# Side-chain changes in a minibinder against a Tepidibacter imm11 family protein

The target is an imm11 family protein from Tepidibacter, or possibly one domain of it. The site is a surface of β-strands and adjoining loops, with exposed hydrophobic side chains bordered by polar and charged ones.

Target sequence: MEYFLLKQDERYNDFPMIIDLFSKVDKRNINIENYKKLDDMMIFHVNASENSVFMDVLERQIYLISSGLKDLISKYEPNIIYKTVFLIDRVNKVQRKYFLPIFFEIDTLHESSEFNLDKSVIKKLVLDKNKIKDRKIFKINKGEKTQIVVSLDLAESILRRSFIGVKLEEVKVK

Starting binder, a 66-residue minibinder: NKKELRKKAKERFKKRLDKLDLTEKEKKQFMKKIAEYVESDKNLTSEDSVKEVVEMFVSIARLYLQ

A model of the two together, with the target as the first chain:
Amino acid sequence: MEYFLLKQDERYNDFPMIIDLFSKVDKRNINIENYKKLDDMMIFHVNASENSVFMDVLERQIYLISSGLKDLISKYEPNIIYKTVFLIDRVNKVQRKYFLPIFFEIDTLHESSEFNLDKSVIKKLVLDKNKIKDRKIFKINKGEKTQIVVSLDLAESILRRSFIGVKLEEVKVK
Amino acid sequence: NKKELRKKAKERFKKRLDKLDLTEKEKKQFMKKIAEYVESDKNLTSEDSVKEVVEMFVSIARLYLQ
């Protein structure tokens, strides 16, 4: 079975960025153990221009997905917990609904994966097929950056739709 | 004057929320959010900004219901 990172497409270089995010949200609560400390609904100002693209995946600050992508993912994995996040651009009068997914912590890493010294960065990401089992979507449980993996059938389903600014990057599996 | 603007924004938003198909719990959540928003001196500066903030929060409430 092939697996892919579900990423923000880096070819889009003009996208919304949340203002003062970490003064308002403790990112250490974005996990299955602490998510109840987060409000069910959050509203953030963004820096954006009239040309900025509100992509279906935004991953630069916290990992956010559009309503359409959430609905599709929920068909493949109905047990993901979502917080509602509204992004607002007051200057351009834009409001968009996003979802912050909260995943169970599972170990899917193959022993050949490589990390920097303090393990905050995964230098070589290799998945263990026996640890993945039959999962269709999961979060990598190491590193500071949120990385979301989807199975081939979910990846193909994403590609058949008109999502914008989404990239699927194949991950090595052993 | 800032107190008066904050009061106007919250009162106007409450009237708009009461017309939407929201539960009392949901209305309370939205009222908490606008109250927090307007406490910043930068977010309400005039009567025009009151109208703008109310319309923004009504739009958010409508997105919530989708």

The binder's second and third helices cover the target's M41, I43, F86 and I88, while the loop between them approaches the target's R90. All structures and effects on binding described here are computational predictions, not measurements. Each design is built on, and compared with, the current lead, initially the starting binder.

## 1. L63Y

L63Y is predicted to be severely damaging. The binder's L63, late in the third helix, rests against the target's F86, Q95 and R96, and its backbone hydrogen-bonds to K97. With tyrosine, no reliable bound arrangement emerges. The ring may be too bulky for this space, but there are no dependable contacts to confirm it.

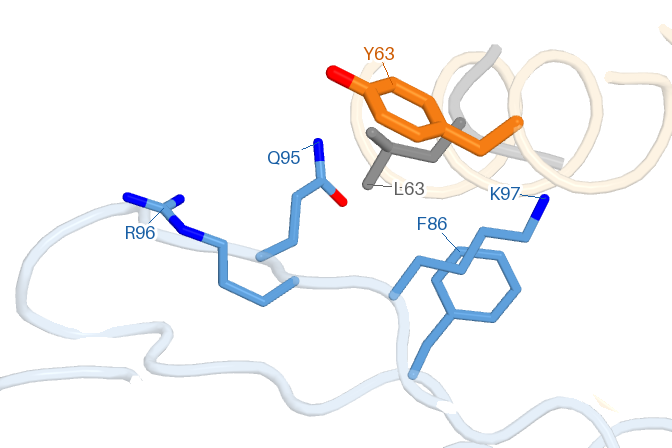
Binder change L63Y beside target residues F86, Q95, R96 and K97, with the old side chain gray, the new one orange and the target's residues blue. Each close-up shows one of several predicted models, with close polar atoms joined by dashes; some don't hold up in repeat predictions, and the text doesn't count them.

## 2. L63F

With L63F, the binder is far less likely to bind, by the model. Again no trustworthy placement is found to replace leucine's fit against the target's F86, Q95 and R96. Phenylalanine lacks tyrosine's hydroxyl, so the shared aromatic ring is the likelier difficulty.

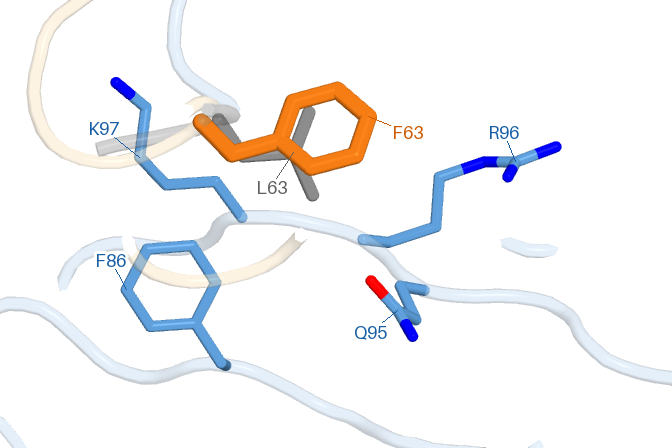
Binder change L63F with target residues F86, Q95, R96 and K97.

## 3. F30Y

F30Y is computed to be unfavorable. Either ring at this second-helix position lies against the target's M41, but the binder's Y64 now loses touch with the target's F86. The added hydroxyl may disturb neighboring hydrophobic packing while finding no polar partner on the target.

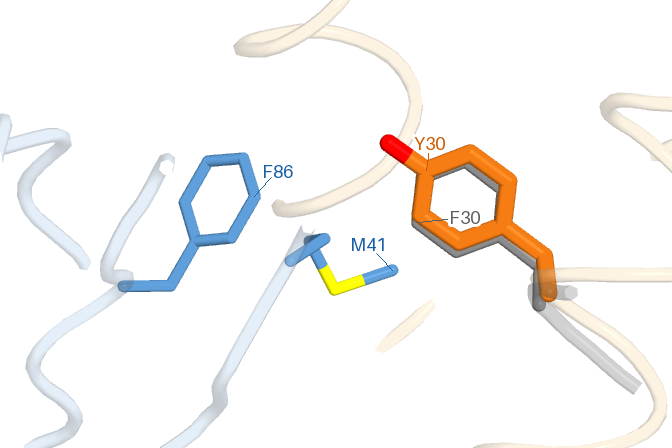
Binder change F30Y with target residues M41 and F86.

## 4. L63V

L63V brings a large predicted loss. Valine keeps the target's F86 and the backbone bond to K97, against which it also packs, but no longer reaches Q95 or R96. The binder's M56 also leaves Q95, and new contacts from its Q29 and Y64 apparently do not compensate. Together with the aromatic designs, this suggests that the position needs leucine's particular reach and shape.

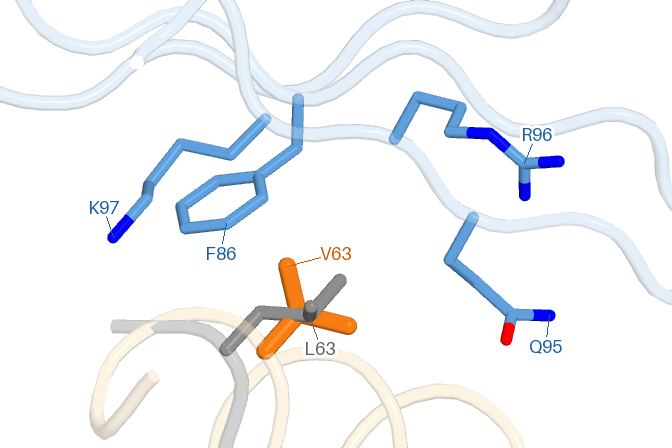
Binder change L63V with target residues F86, Q95, R96 and K97.

## 5. M56A

M56A is predicted to be advantageous. In the third helix, methionine lies across the target's I88 and Q95, whereas alanine touches only Q95. Other binder residues gain packing: Y37 with the target's I88, E52 with K93 and S59 with Q95, although Q66 loses its backbone bond to K97. Removing a long side chain plausibly lets its neighbors settle against the strands. This design becomes the current lead.

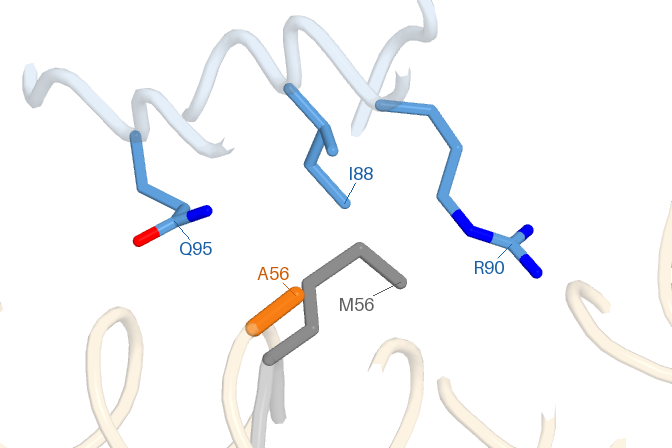
Binder change M56A with target residues I88, R90 and Q95.

## 6. I60V

A predicted gain comes with I60V. One helical turn beyond position 56, valine preserves isoleucine's contacts with the target's F86, I88 and Q95 but releases I43. The binder's D41 now meets the target's H45, V53 meets R90 and A56 meets I88, while Y37 gives up a hydrogen bond to R90. Being one carbon smaller, valine may seat the helix better while still covering the hydrophobic patch. The current lead now carries M56A+I60V.

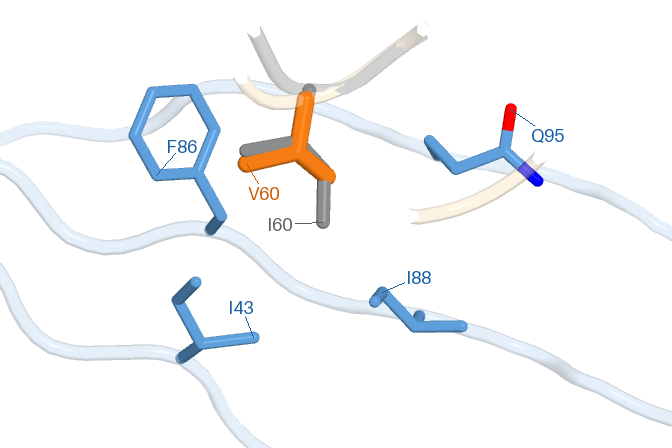
Binder change I60V with target residues I43, F86, I88 and Q95.

## 7. D41I

D41I is computed to be strongly unfavorable. The binder's D41, in the connecting loop, lies against the target's H45 and forms a salt bridge with R90. Isoleucine only grazes R90, and the binder's Y37, E52 and A56 each shed packing, though N43 gains a hydrogen bond to R90. A branched hydrocarbon seems a poor substitute for a compact carboxylate beside this arginine.

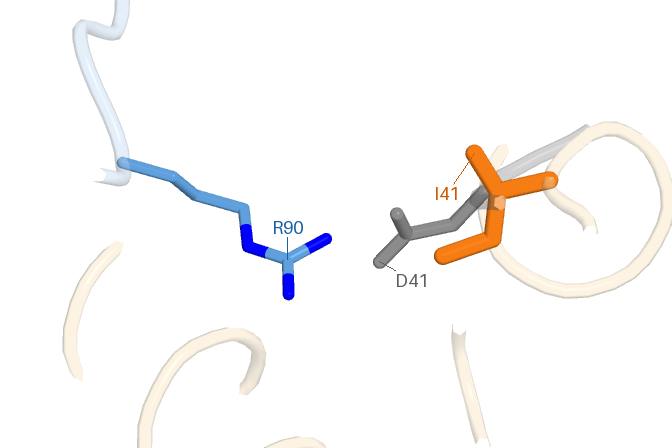
Binder change D41I with target residue R90, the old binder superimposed on the new pose.

## 8. S59G

S59G is predicted to be tolerated, with essentially no difference in outcome. Serine, in the third helix, packs and hydrogen-bonds with the target's Q95, which glycine scarcely contacts. The binder's Y37 also trades several contacts for a hydrogen bond to the target's R90. The serine's bond thus appears dispensable, but with nothing gained the current lead keeps S59.

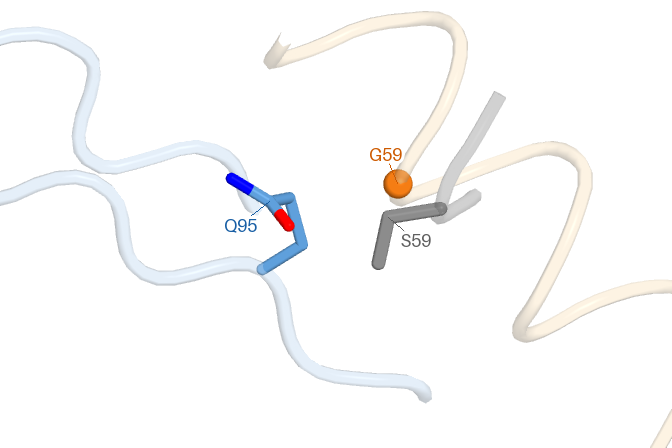
Binder change S59G with target residue Q95.

## 9. D41L

By the model, D41L makes the binder much less likely to bind. Leucine leans on the target's R90 but has neither aspartate's salt bridge nor its contact with H45. The binder's E52 also stops packing against the target's K93, and V53 leaves R90. Nonpolar contact with the arginine is apparently not enough.

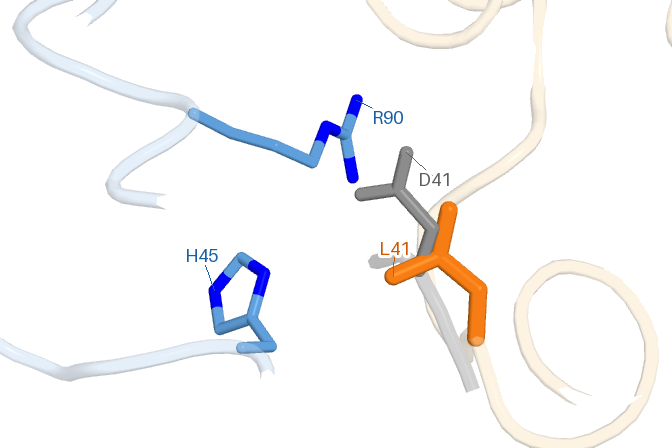
Binder change D41L with target residues H45 and R90.

## 10. Y64E

Y64E is predicted to be highly damaging. Near the end of the third helix, tyrosine covers the target's M41 and F86; glutamate abandons both and forms a salt bridge with K97. Hydrogen bonds from the binder's S59 to Q95 and from L63 to K97 disappear, and the binder's E36 comes close to the target's like-charged D39. An exposed ion pair probably cannot repay the loss of aromatic packing.

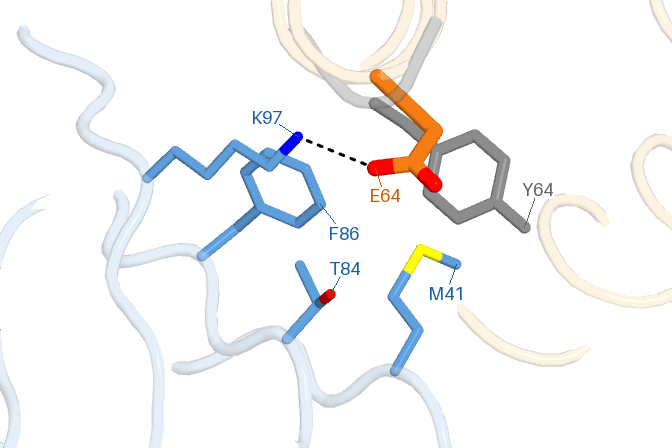
Binder change Y64E with target residues M41, T84, F86 and K97.

## 11. A56L

The predicted loss from A56L is large. Leucine touches the same target residues as alanine, I88 and Q95. However, the binder's Y37 stops packing against I88 and R90, though it gains a hydrogen bond to R90, and D41 leaves the target's H45. Like the original methionine, leucine may hold neighboring residues away from the surface.

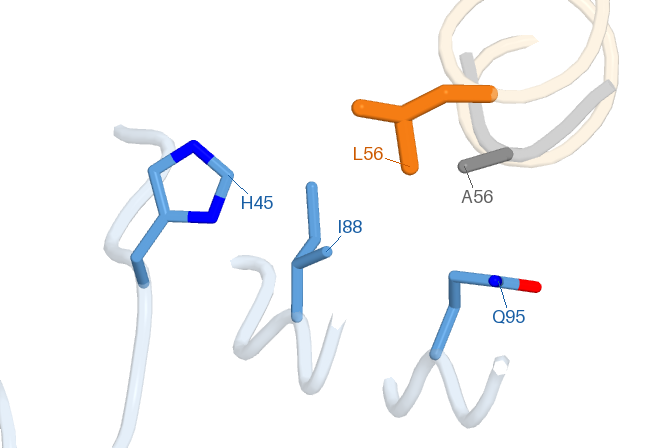
Binder change A56L with target residues H45, I88 and Q95.

## 12. K33H

K33H is computed to be unfavorable. From the second helix, lysine runs along the target's M41 and I43, hydrogen-bonds to the M41 backbone and pairs with D39. Histidine keeps the hydrogen bond and packs against M42 and I43, but loses the salt bridge. The binder's K32 takes over D39, while its Y37 and S59 lose contacts. Shorter and mostly neutral, histidine probably cannot match lysine's combination of a long hydrocarbon stem and a charged tip.

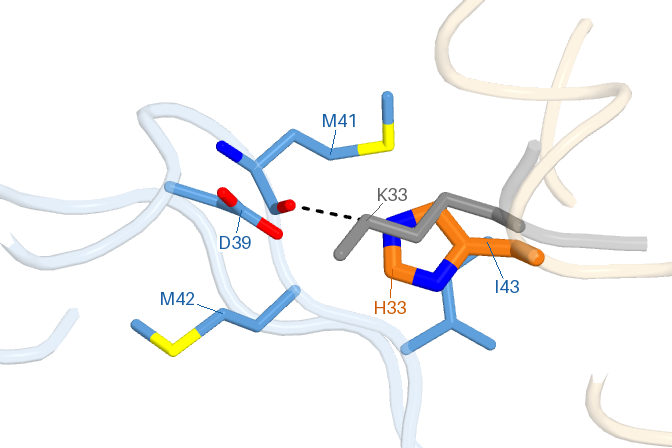
Binder change K33H with target residues D39, M41, M42 and I43.

## 13. S49W

S49W gives a predicted loss. Serine, early in the third helix, only brushes the target's R90, and tryptophan does no more. The binder's Y37 gains a hydrogen bond to R90 but loses one to H45 and its packing with I88, and D41 leaves H45. The large ring seems to unsettle nearby contacts without adding its own.

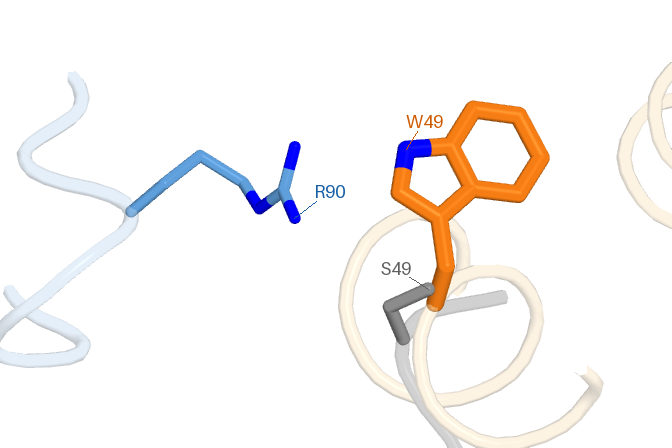
Binder change S49W with target residue R90.

## 14. Y37L

With Y37L, the binder is more likely to bind, by the model. Tyrosine, in the second helix, hydrogen-bonds to the target's H45 and packs against H45, I88 and R90. Leucine simply rests on I43 and H45, and the binder's A56 loses I88. These sparser contacts do not readily explain the gain, though an aliphatic side chain may fit better beside I43. The change joins M56A+I60V in the current lead.

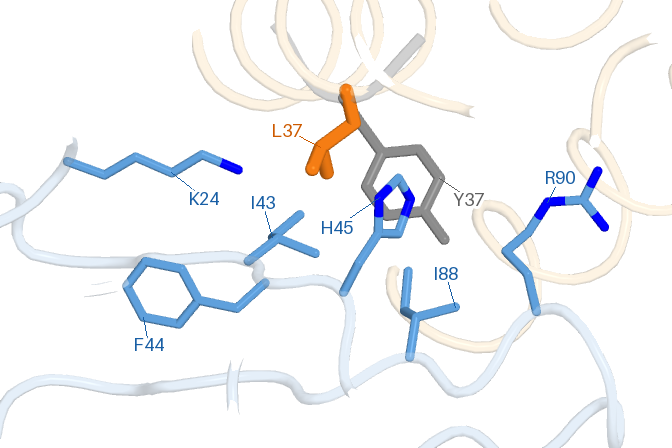
Binder change Y37L with target residues K24, I43, F44, H45, I88 and R90.

## 15. D41A

D41A is predicted to be very damaging. Aspartate packs against the target's H45 and R90 and pairs with the latter, whereas alanine makes no persistent contact. The binder's L37 loses the target's I43 and E52 loses K93, despite new contacts from N43 and A56. Since a small side chain also fares poorly, bulk alone is unlikely to explain the isoleucine and leucine results.

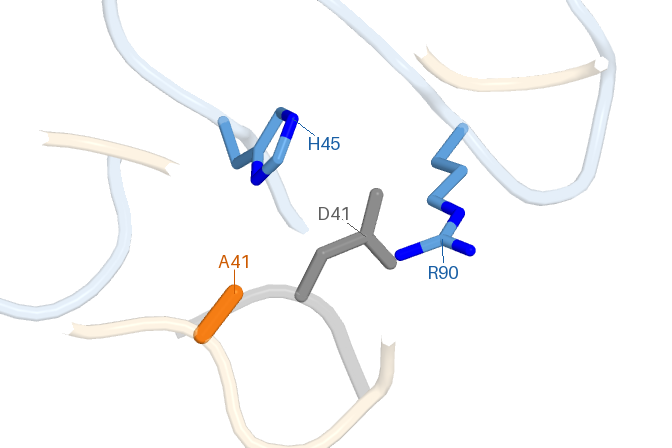
Binder change D41A with target residues H45 and R90.

## 16. L44D

L44D is computed to be markedly unfavorable. Both leucine and aspartate at this loop position only skim the target's R90, so the new charge gains no salt bridge. The binder's S49 acquires a hydrogen bond to R90, but D41 stops packing against H45 and R90, and L37 leaves I43. The effect looks indirect: leucine may support the loop shape that positions D41.

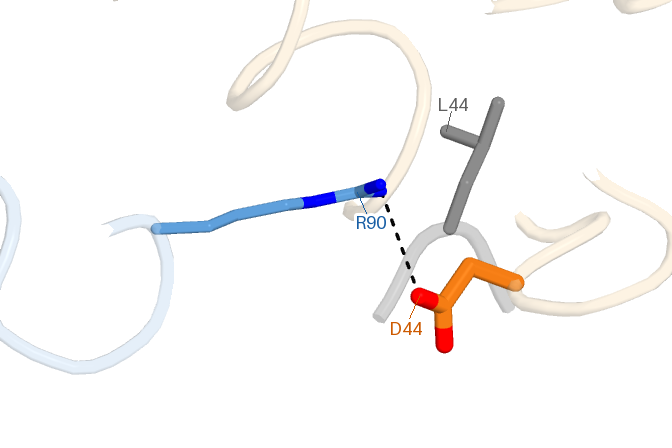
Binder change L44D with target residue R90.

## 17. D41E

D41E leads to a large predicted loss. Glutamate keeps the salt bridge and packing with the target's R90, and hydrogen-bonds to H45 instead of packing against it. Yet the binder's N43 loses its backbone bond to R90, and E52 loses both its salt bridge to R90 and its packing with K93. The extra methylene plausibly disrupts the network around the arginine, so the position seems to need aspartate's length as well as its charge.

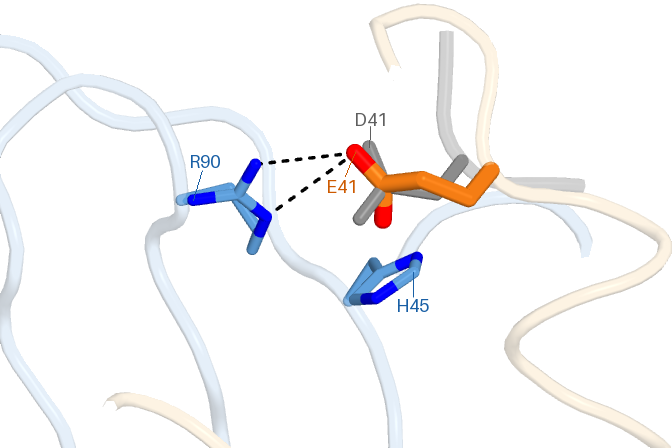
Binder change D41E with target residues H45 and R90.

## The resulting design

The best design overall carries Y37L+M56A+I60V. Its interface is confidently modelled, and it represents a large predicted gain over the starting binder.

Final sequence: NKKELRKKAKERFKKRLDKLDLTEKEKKQFMKKIAELVESDKNLTSEDSVKEVVEAFVSVARLYLQ

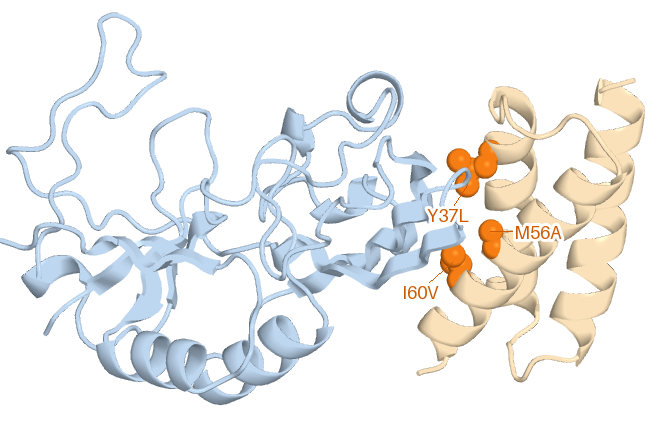
The whole final complex, with the target pale blue, the binder pale orange and the side chains that differ from the start as orange spheres.

## What the target wants from a binder

The predictions favor closely fitted hydrophobic side chains over the target's M41, I43, F86 and I88, supplied by the binder's F30, L37, F57, V60, L63 and Y64. Modest size is preferred at several positions: leucine at 37, alanine at 56 and valine at 60. Smaller is not always better, since position 63 favors leucine over valine as well as over aromatic rings.

Around this patch, the predictions favor accurately placed charges. The binder's K33 pairs with the target's D39, while D41, E52 and the N43 backbone converge on the target's R90, with E52 also engaging K93. Position 41 prefers aspartate to every alternative tried, whereas the hydrogen bond from the binder's S59 to the target's Q95 appears optional.

By the model, the changes to avoid are added bulk at binder positions 49, 56 and 63, a hydroxyl on F30, histidine in place of K33, and acidic replacements for L44 or Y64. A new polar contact is not predicted to help where it comes at the cost of the surrounding fit.